# Editing a minibinder against a DUF86 domain-containing protein

The target is a DUF86 domain-containing protein from Methanosarcinaceae.

Target sequence: MRSPLLYLSEMIDAVEAIEDFTHGMDKEDFMCDAKTKSAVVRQFEILGEAAKAIPENIKLLVPDLPWSRIAGMRNRLIHAYFIVDYNLVWDTVENELPALKTRLETLQGELNKIDSP

Starting binder: MSEEKKKIKAELKKILKKIKEEIKKYEKLAKETDSKKDKAIYEKIIAILWELVGIIMFVIKNL

Predicted complex (target, then binder):
């Protein structure tokens, strides 16, 4: 089993990659950019898989975080016949990621402080 | 009330520190072993220790 700190780092990196990929875009820019759309969806898959690997009692330290919804991210975004809901993808980028990143960074800091005073 | 909770919190932080040391020990053992069976056991121990970290940190947060 890999360290929860490593999985948290992977989640934070995925969120940062999405932010980089969509920087300076509005929704119309995103919806017309097939390359960016594919890259963003890949990062959401990575985010969801890393969330599944976080120990349950670590998740309880941040109970406001929708861990089940994050872990099910692929199923939320990809429908039957591998059709991606890009409107939902953009809504997630715009409305969910900033708060998610902040809370993941706080949890990471708390776990790193175990050896601190 | 406040003094007793501070003492409990300090003791739990000492336990967390020891648990983190044990995690590092088993991570090293898991990395160095050629035995798939032993590696799986060490990784289960590491998983248990991280669950304990979560429980103890939750208790500290709510003192």
């Amino acid at each position: 089993m890999r360290s929860p700190l490593l999985y948290l780092s992977e989640m934070i990196d995925a969120v940062e990659a999405i932010e980089d990929f969509t920087h300076g875009m509005d929704k119309e820019d995103f919806m017309c950019d097939a390359k960016t759309k594919s890259a963003v969806v890949r990062q959401f898959e990575i985010l969801g898989e890393a969330a599944k690997a976080i120990p349950e009692n670590i998740k309880l330290l941040v109970p406001d975080l929708p861990w089940s919804r994050i872990a099910g991210m692929r199923n939320r975004l990809i429908h039957a016949y591998f059709i991606v809901d890009y409107n939902l993808v953009w809504d997630t980028v715009e409305n969910e990621l900033p708060a998610l990143k902040t809370r993941l960074e706080t949890l990471q800091g708390e776990l790193n402080k175990i050896d601190s005073p | 009330m406040s003094e007793e909770k501070k003492k409990i919190k300090a003791e739990l932080k000492k336990i967390l520190k020891k648990i983190k040391e044990e995690i590092k020990k088993y991570e090293k053992l898991a990395k160095e072993t050629d035995s798939k069976k032993d590696k799986a056991i060490y990784e289960k121990i590491i998983a248990i220790l991280w669950e304990l970290v979560g429980i103890i940190m939750f208790v500290i947060k709510n003192l």

Every structure here was modeled, and every binding outcome is a prediction rather than a measurement.

## K20Q

K20, on the binder's first helix, packed against target I114 and D115 and formed a salt bridge with D115. Glutamine left predicted binding about the same, so the starting design stayed. Q20 kept only the I114 contact, but binder K61 gained a salt bridge to target E110, perhaps compensating.

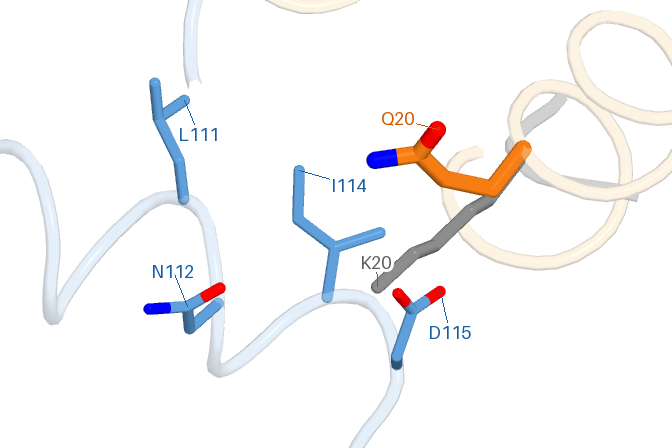
K20Q beside target L111, N112, I114 and D115, with the old side chain gray, the new one orange and target residues blue. Only one of the repeated predictions is pictured each time, with dashes for its possible hydrogen bonds; some don't hold up in repeat predictions, and the text doesn't count them.

## K17R, E43D, E51K and F58Y

Binder K17 grazed target I114 and D115. On the second helix, E43 hydrogen-bonded to target M1's backbone, and F58 brushed target L60 and L61. E51 packed on target P55 and hydrogen-bonded to N57 and the E56–N57 backbone.

This mutant was predicted to bind far more weakly, and the model could not place it reliably. The charge reversal at 51 was a suspect, since lysine cannot accept hydrogen bonds as glutamate does.

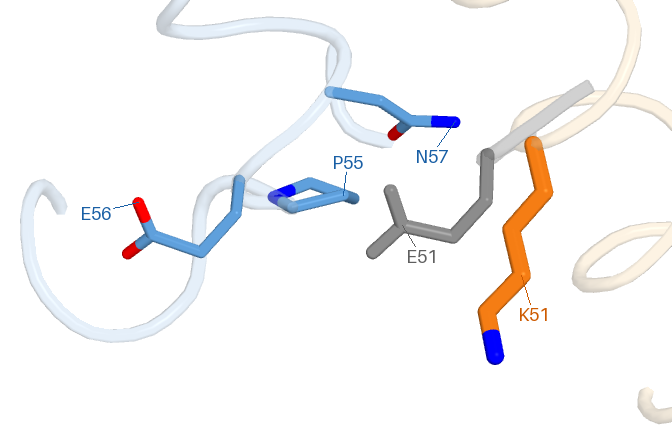
E51K beside target P55, E56 and N57.

## L16Y and A47H

Binder L16 and A47 lay just within reach of target I114 and M1, respectively. Enlarging both made little difference to predicted binding, and neither edit was kept.

Y16 hydrogen-bonded to target K113's backbone and packed on D115 and S116, while H47 met target P55. However, binder K20 lost its salt bridge, and both it and binder M57 left I114. Gains and losses may have canceled out.

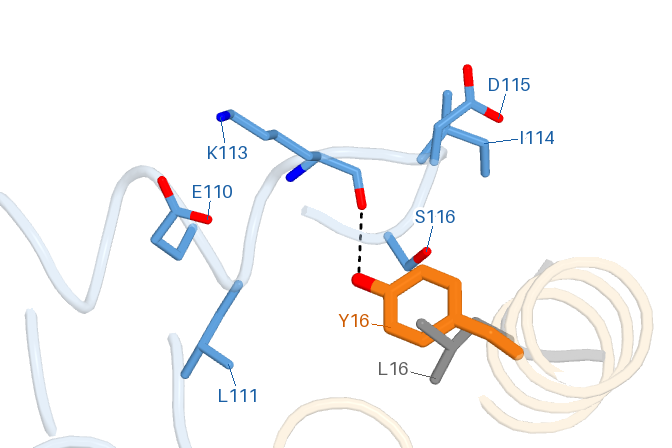
L16Y with target E110, L111 and K113 through S116.

## E43D

Binder E43 hydrogen-bonded to the backbone of target M1. With aspartate, predicted binding was essentially unchanged, and the starting design remained. The shorter acid made the same bond, suggesting that glutamate's length was unnecessary.

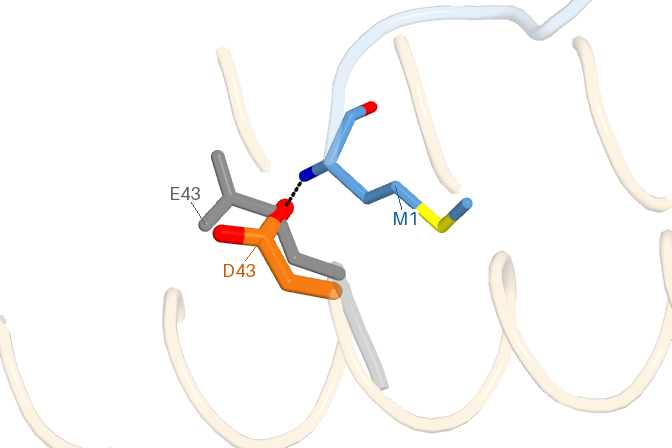
E43D next to target M1.

## K20R

Binder K20 rested on target I114 and paired with D115. Arginine was predicted to strengthen binding, making this mutant the best design so far.

R20 kept both the I114 packing and the salt bridge, so the contacts alone did not explain the gain. Its broad guanidinium group may have engaged the carboxylate more favorably.

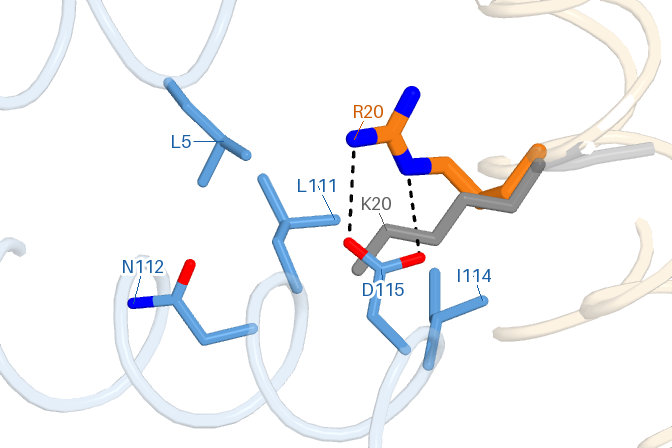
K20R with target L5, L111, N112, I114 and D115.

## K31R, K39H, E43Q and M57A

In the K20R design, binder K31 and K39 had no lasting target contacts. E43 lay against target M1, and M57 against target L61, E110 and L111. By the model, this mutant was less likely to bind.

Q43 hydrogen-bonded to M1's backbone, but A57 reached only L61. Binder R20 also lost I114, and binder K24 lost a salt bridge to target D115. Removing methionine's nonpolar bulk was a plausible cause, though it was not tested alone.

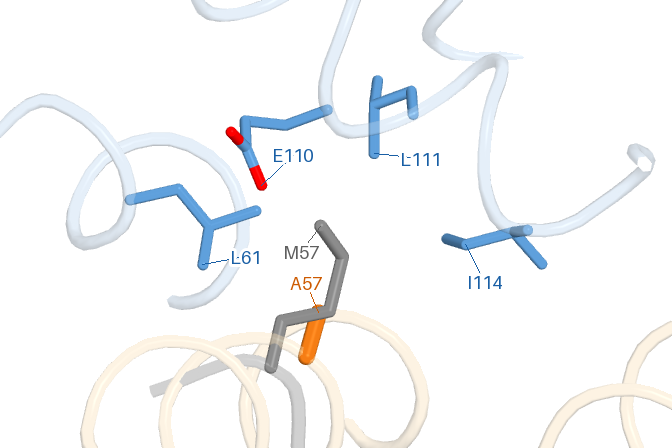
M57A facing target L61, E110, L111 and I114.

## R20V, K31M, V53A and K61S

Binder R20 held target I114 and D115, while K31 had no consistent partner. V53 skimmed target I58, L111 and I114, and K61 hydrogen-bonded to target L61's backbone.

These edits were predicted to weaken binding sharply, leaving no dependable pose. Valine could not form R20's salt bridge, and the smaller residues at 53 and 61 may have compounded the loss.

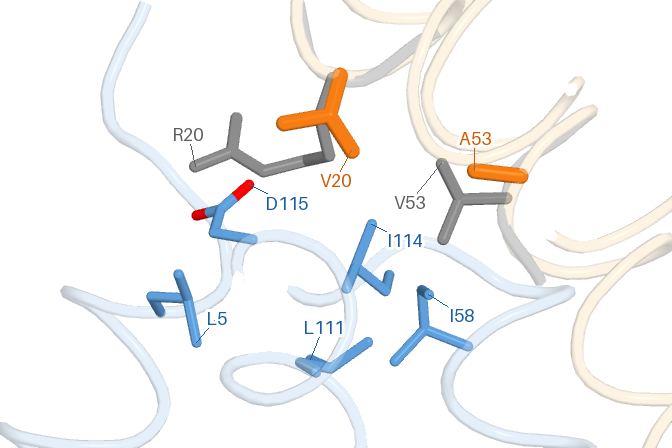
R20V and V53A, overlaid on the earlier design's pose, with target L5, I58, L111, I114 and D115.

## K17D and E51R

Binder K17 lightly touched target I114, S116 and P117, while E51 made its hydrogen bonds at target E56 and N57. Reversing both charges made binding much less likely by the model, which settled on no clear arrangement.

Arginine, like lysine, would be a poor substitute for an acceptor at 51. D17 might also have been repelled by nearby target D115.

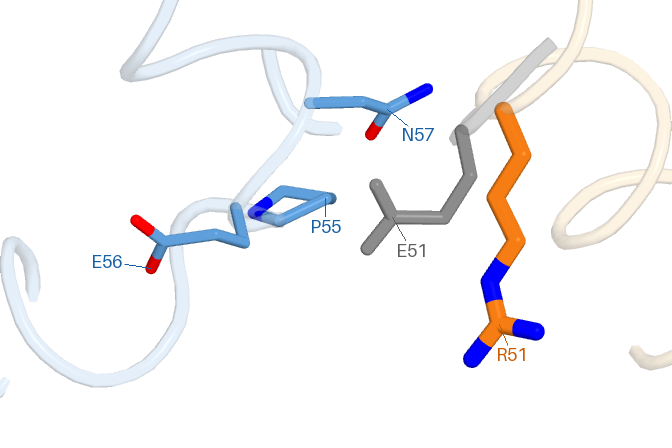
E51R beside target P55, E56 and N57.

## K17R, A30V, K39P and E43L

Binder K17 brushed the target's C-terminal end, A30 and K39 had no stable contacts, and E43 packed on target M1. The mutant was predicted to bind more weakly.

R17 touched the target as lightly as lysine had, while L43 only grazed M1. That loosening may have mattered, or proline at 39 may have disturbed the binder's second helix.

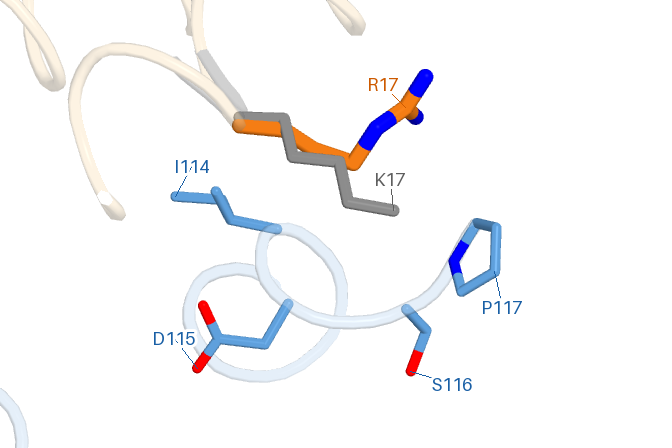
K17R near target I114, D115, S116 and P117.

## E51M

Binder E51 sat against target P55 and hydrogen-bonded to E56 and N57. Methionine alone was predicted to weaken binding greatly.

M51 made none of those bonds and only brushed N57. Since methionine is similar in length but largely nonpolar, the polar tip was probably what this loop needed.

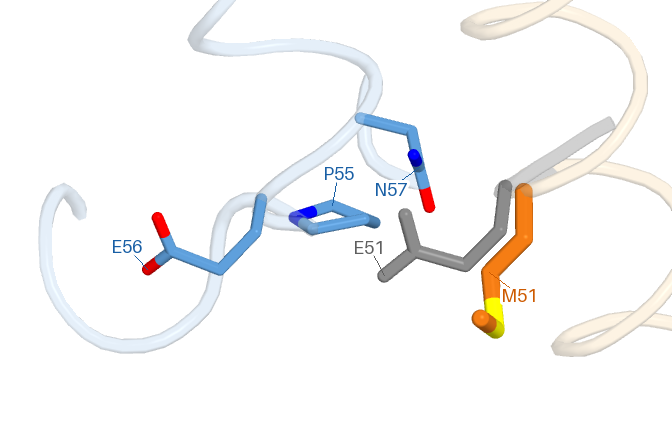
E51M beside target P55, E56 and N57.

## E43S and I46T

Binder E43 packed on target M1, while I46 had no regular contact. This mutant was predicted to bind more tightly and became the best design so far, carrying both edits alongside K20R.

S43 both packed on M1 and hydrogen-bonded to its backbone, whereas T46 still had no steady partner. A small hydroxyl-bearing side chain may have suited the target's N-terminus, but the two edits' effects could not be separated.

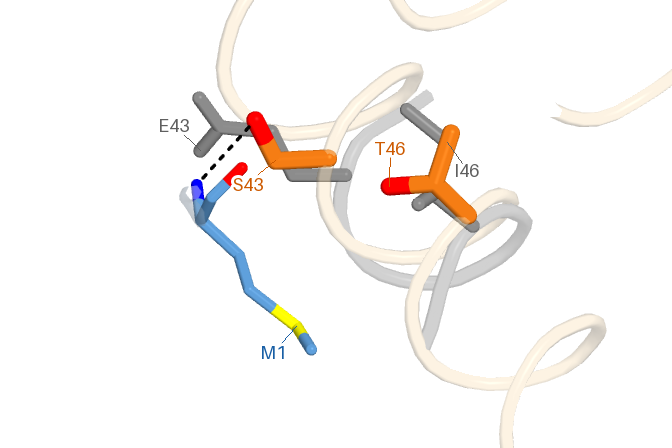
E43S and I46T with target M1.

## L16E and E51K

Binder L16 now packed on target I114, and E51 still bonded to the E56–N57 stretch. Predicted binding became far weaker, with no trustworthy pose.

Lysine again removed the acceptor at 51. Glutamate at 16 may have added to the cost by putting a charge against nonpolar I114.

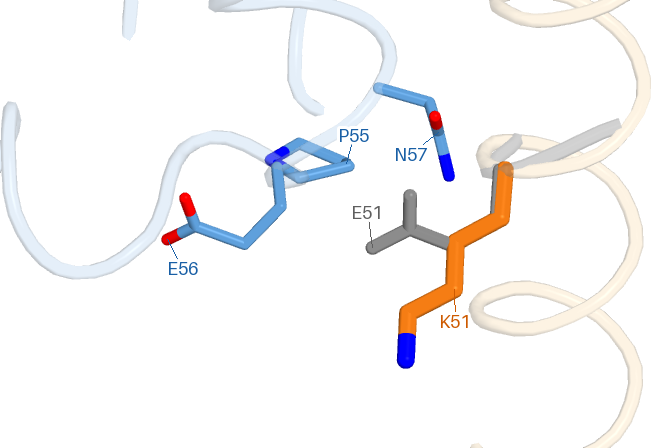
E51K, overlaid on the earlier design's pose, with target P55, E56 and N57.

## R20L, K24G, E51D and V53L

Binder R20 and K24 both formed salt bridges with target D115. E51 engaged target P55 through N57, and V53 skimmed target I58, L111 and I114. The mutant was far less likely to bind, by the model, and its placement was uncertain.

Losing both of D115's partners could have been enough, so this said little about aspartate at 51 or leucine at 53.

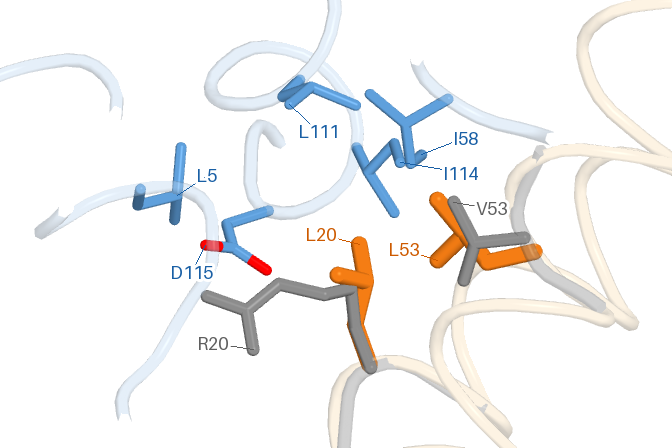
R20L and V53L, overlaid on the earlier design's pose, with target L5, I58, L111, I114 and D115.

## R20N and K24N

Binder R20 and K24 supplied positive charge beside target D115, with R20 also resting on I114. Two asparagines were predicted to weaken binding severely.

N20 kept I114 and hydrogen-bonded to D115, but N24 lost steady contact, and binder W50 slipped off target L5. A neutral hydrogen bond apparently could not replace the charged pair, although K20Q had been tolerated with K24 present.

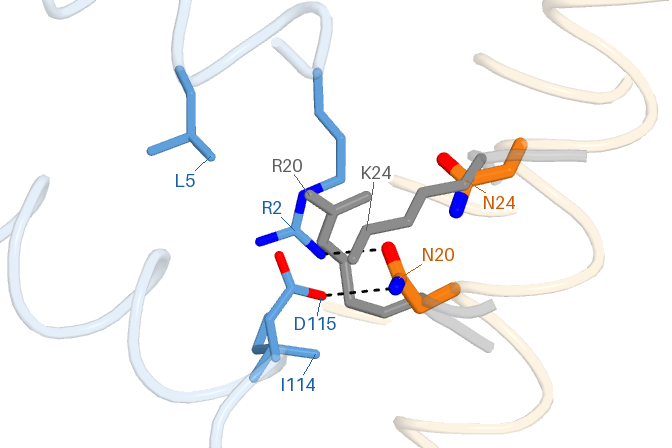
R20N and K24N with target R2, L5, I114 and D115.

## A47L, E51N, F58L and K61R

Binder A47 packed on target M1, and E51 bonded to target E56 and N57. F58 grazed target L60 and L61, while K61 hydrogen-bonded to the latter's backbone. Together, the edits were predicted to strengthen binding, and all four entered the best design so far.

L47 spanned M1 and target P55. N51 preserved the backbone bonds to E56 and N57, suggesting that hydrogen bonding mattered here more than negative charge. L58 settled against L60 and L61. R61 kept its backbone bond, packed on L61 and formed a salt bridge with target E110. Any of these could have contributed.

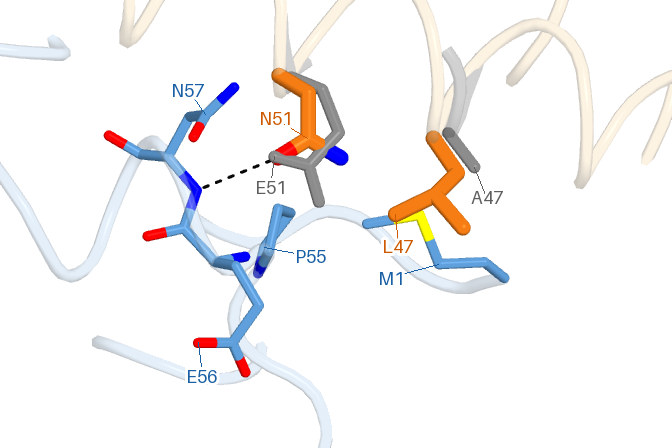
E51N and A47L with target M1, P55, E56 and N57.

## E27V, G54S, M57D and R61A

Binder E27 lay on target S3, and G54 sat close to target N57, I58 and L61. Binder M57 and R61 both contacted target L61 and E110, with M57 also reaching L111. The mutant was predicted to bind much more weakly and had no convincing pose.

D57 would put a negative charge among leucines and beside E110, while A61 would remove the salt bridge. Serine might also have crowded position 54.

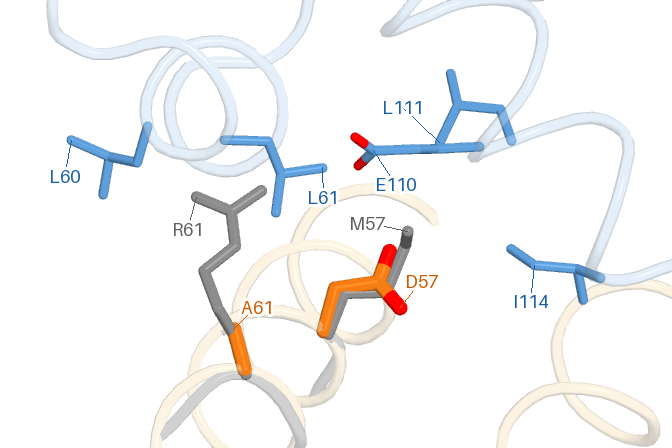
M57D and R61A, overlaid on the earlier design's pose, with target L60, L61, E110, L111 and I114.

## K17L and R20G

Binder K17 now hydrogen-bonded to target S116's backbone, and R20 held I114 and D115. Binding became far less likely by the model, which found no reliable placement.

Neither replacement could make those polar contacts, and glycine may also have loosened the first helix.

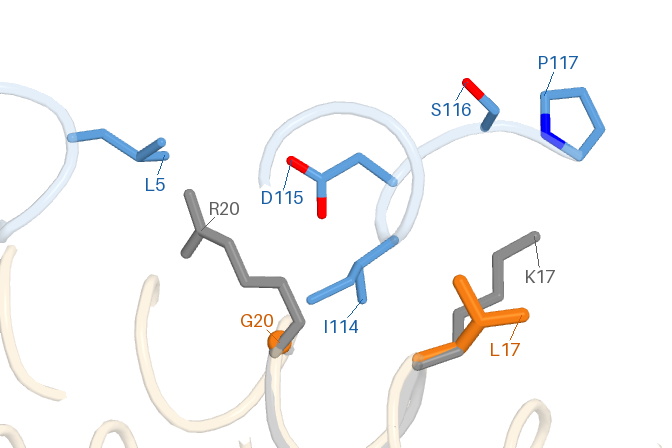
R20G and K17L, overlaid on the earlier design's pose, with target L5 and I114 through P117.

## The final design

The best design overall carried K20R, E43S, I46T, A47L, E51N, F58L and K61R. It was predicted to bind far more tightly than the start, with a confidently modeled interface.

Final binder: MSEEKKKIKAELKKILKKIREEIKKYEKLAKETDSKKDKAIYSKITLILWNLVGIIMLVIRNL

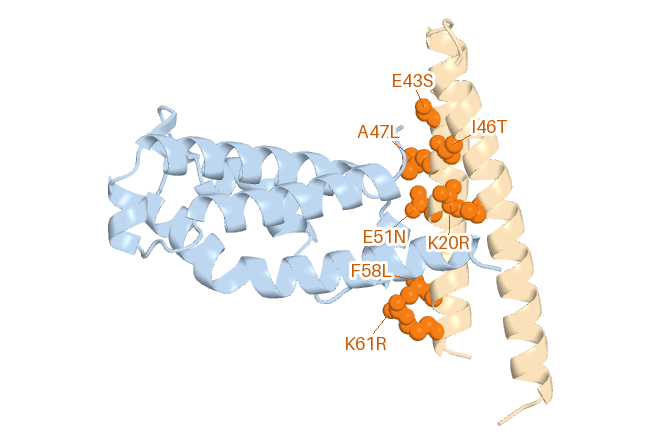
The final complex, with the target pale blue, the binder pale orange and side chains that differ from the start as orange spheres.

## What this target wants

The predictions favor positive charge facing target D115: arginine at binder position 20, which also packs on I114, supported by lysine at 24. At target E56 and N57, they favor a side chain at binder position 51 that can accept hydrogen bonds, such as glutamate or asparagine.

The favored design also covers the target's nonpolar surfaces. Binder M57 and L58 lie over the L60, L61 and L111 patch, L47 spans M1 and P55, and W50, never edited, rests on P4, L5 and P55. At the edges, small polar S43 meets target M1, and binder R61 pairs with target E110. Support for the choices at 43, 47, 57, 58 and 61 comes from combined edits.

The predictions argue against methionine at 51 and against removing both positive charges at 20 and 24. Less directly, they also disfavor basic residues at 51, glycine or aliphatic residues at 20, and alanine or aspartate at 57.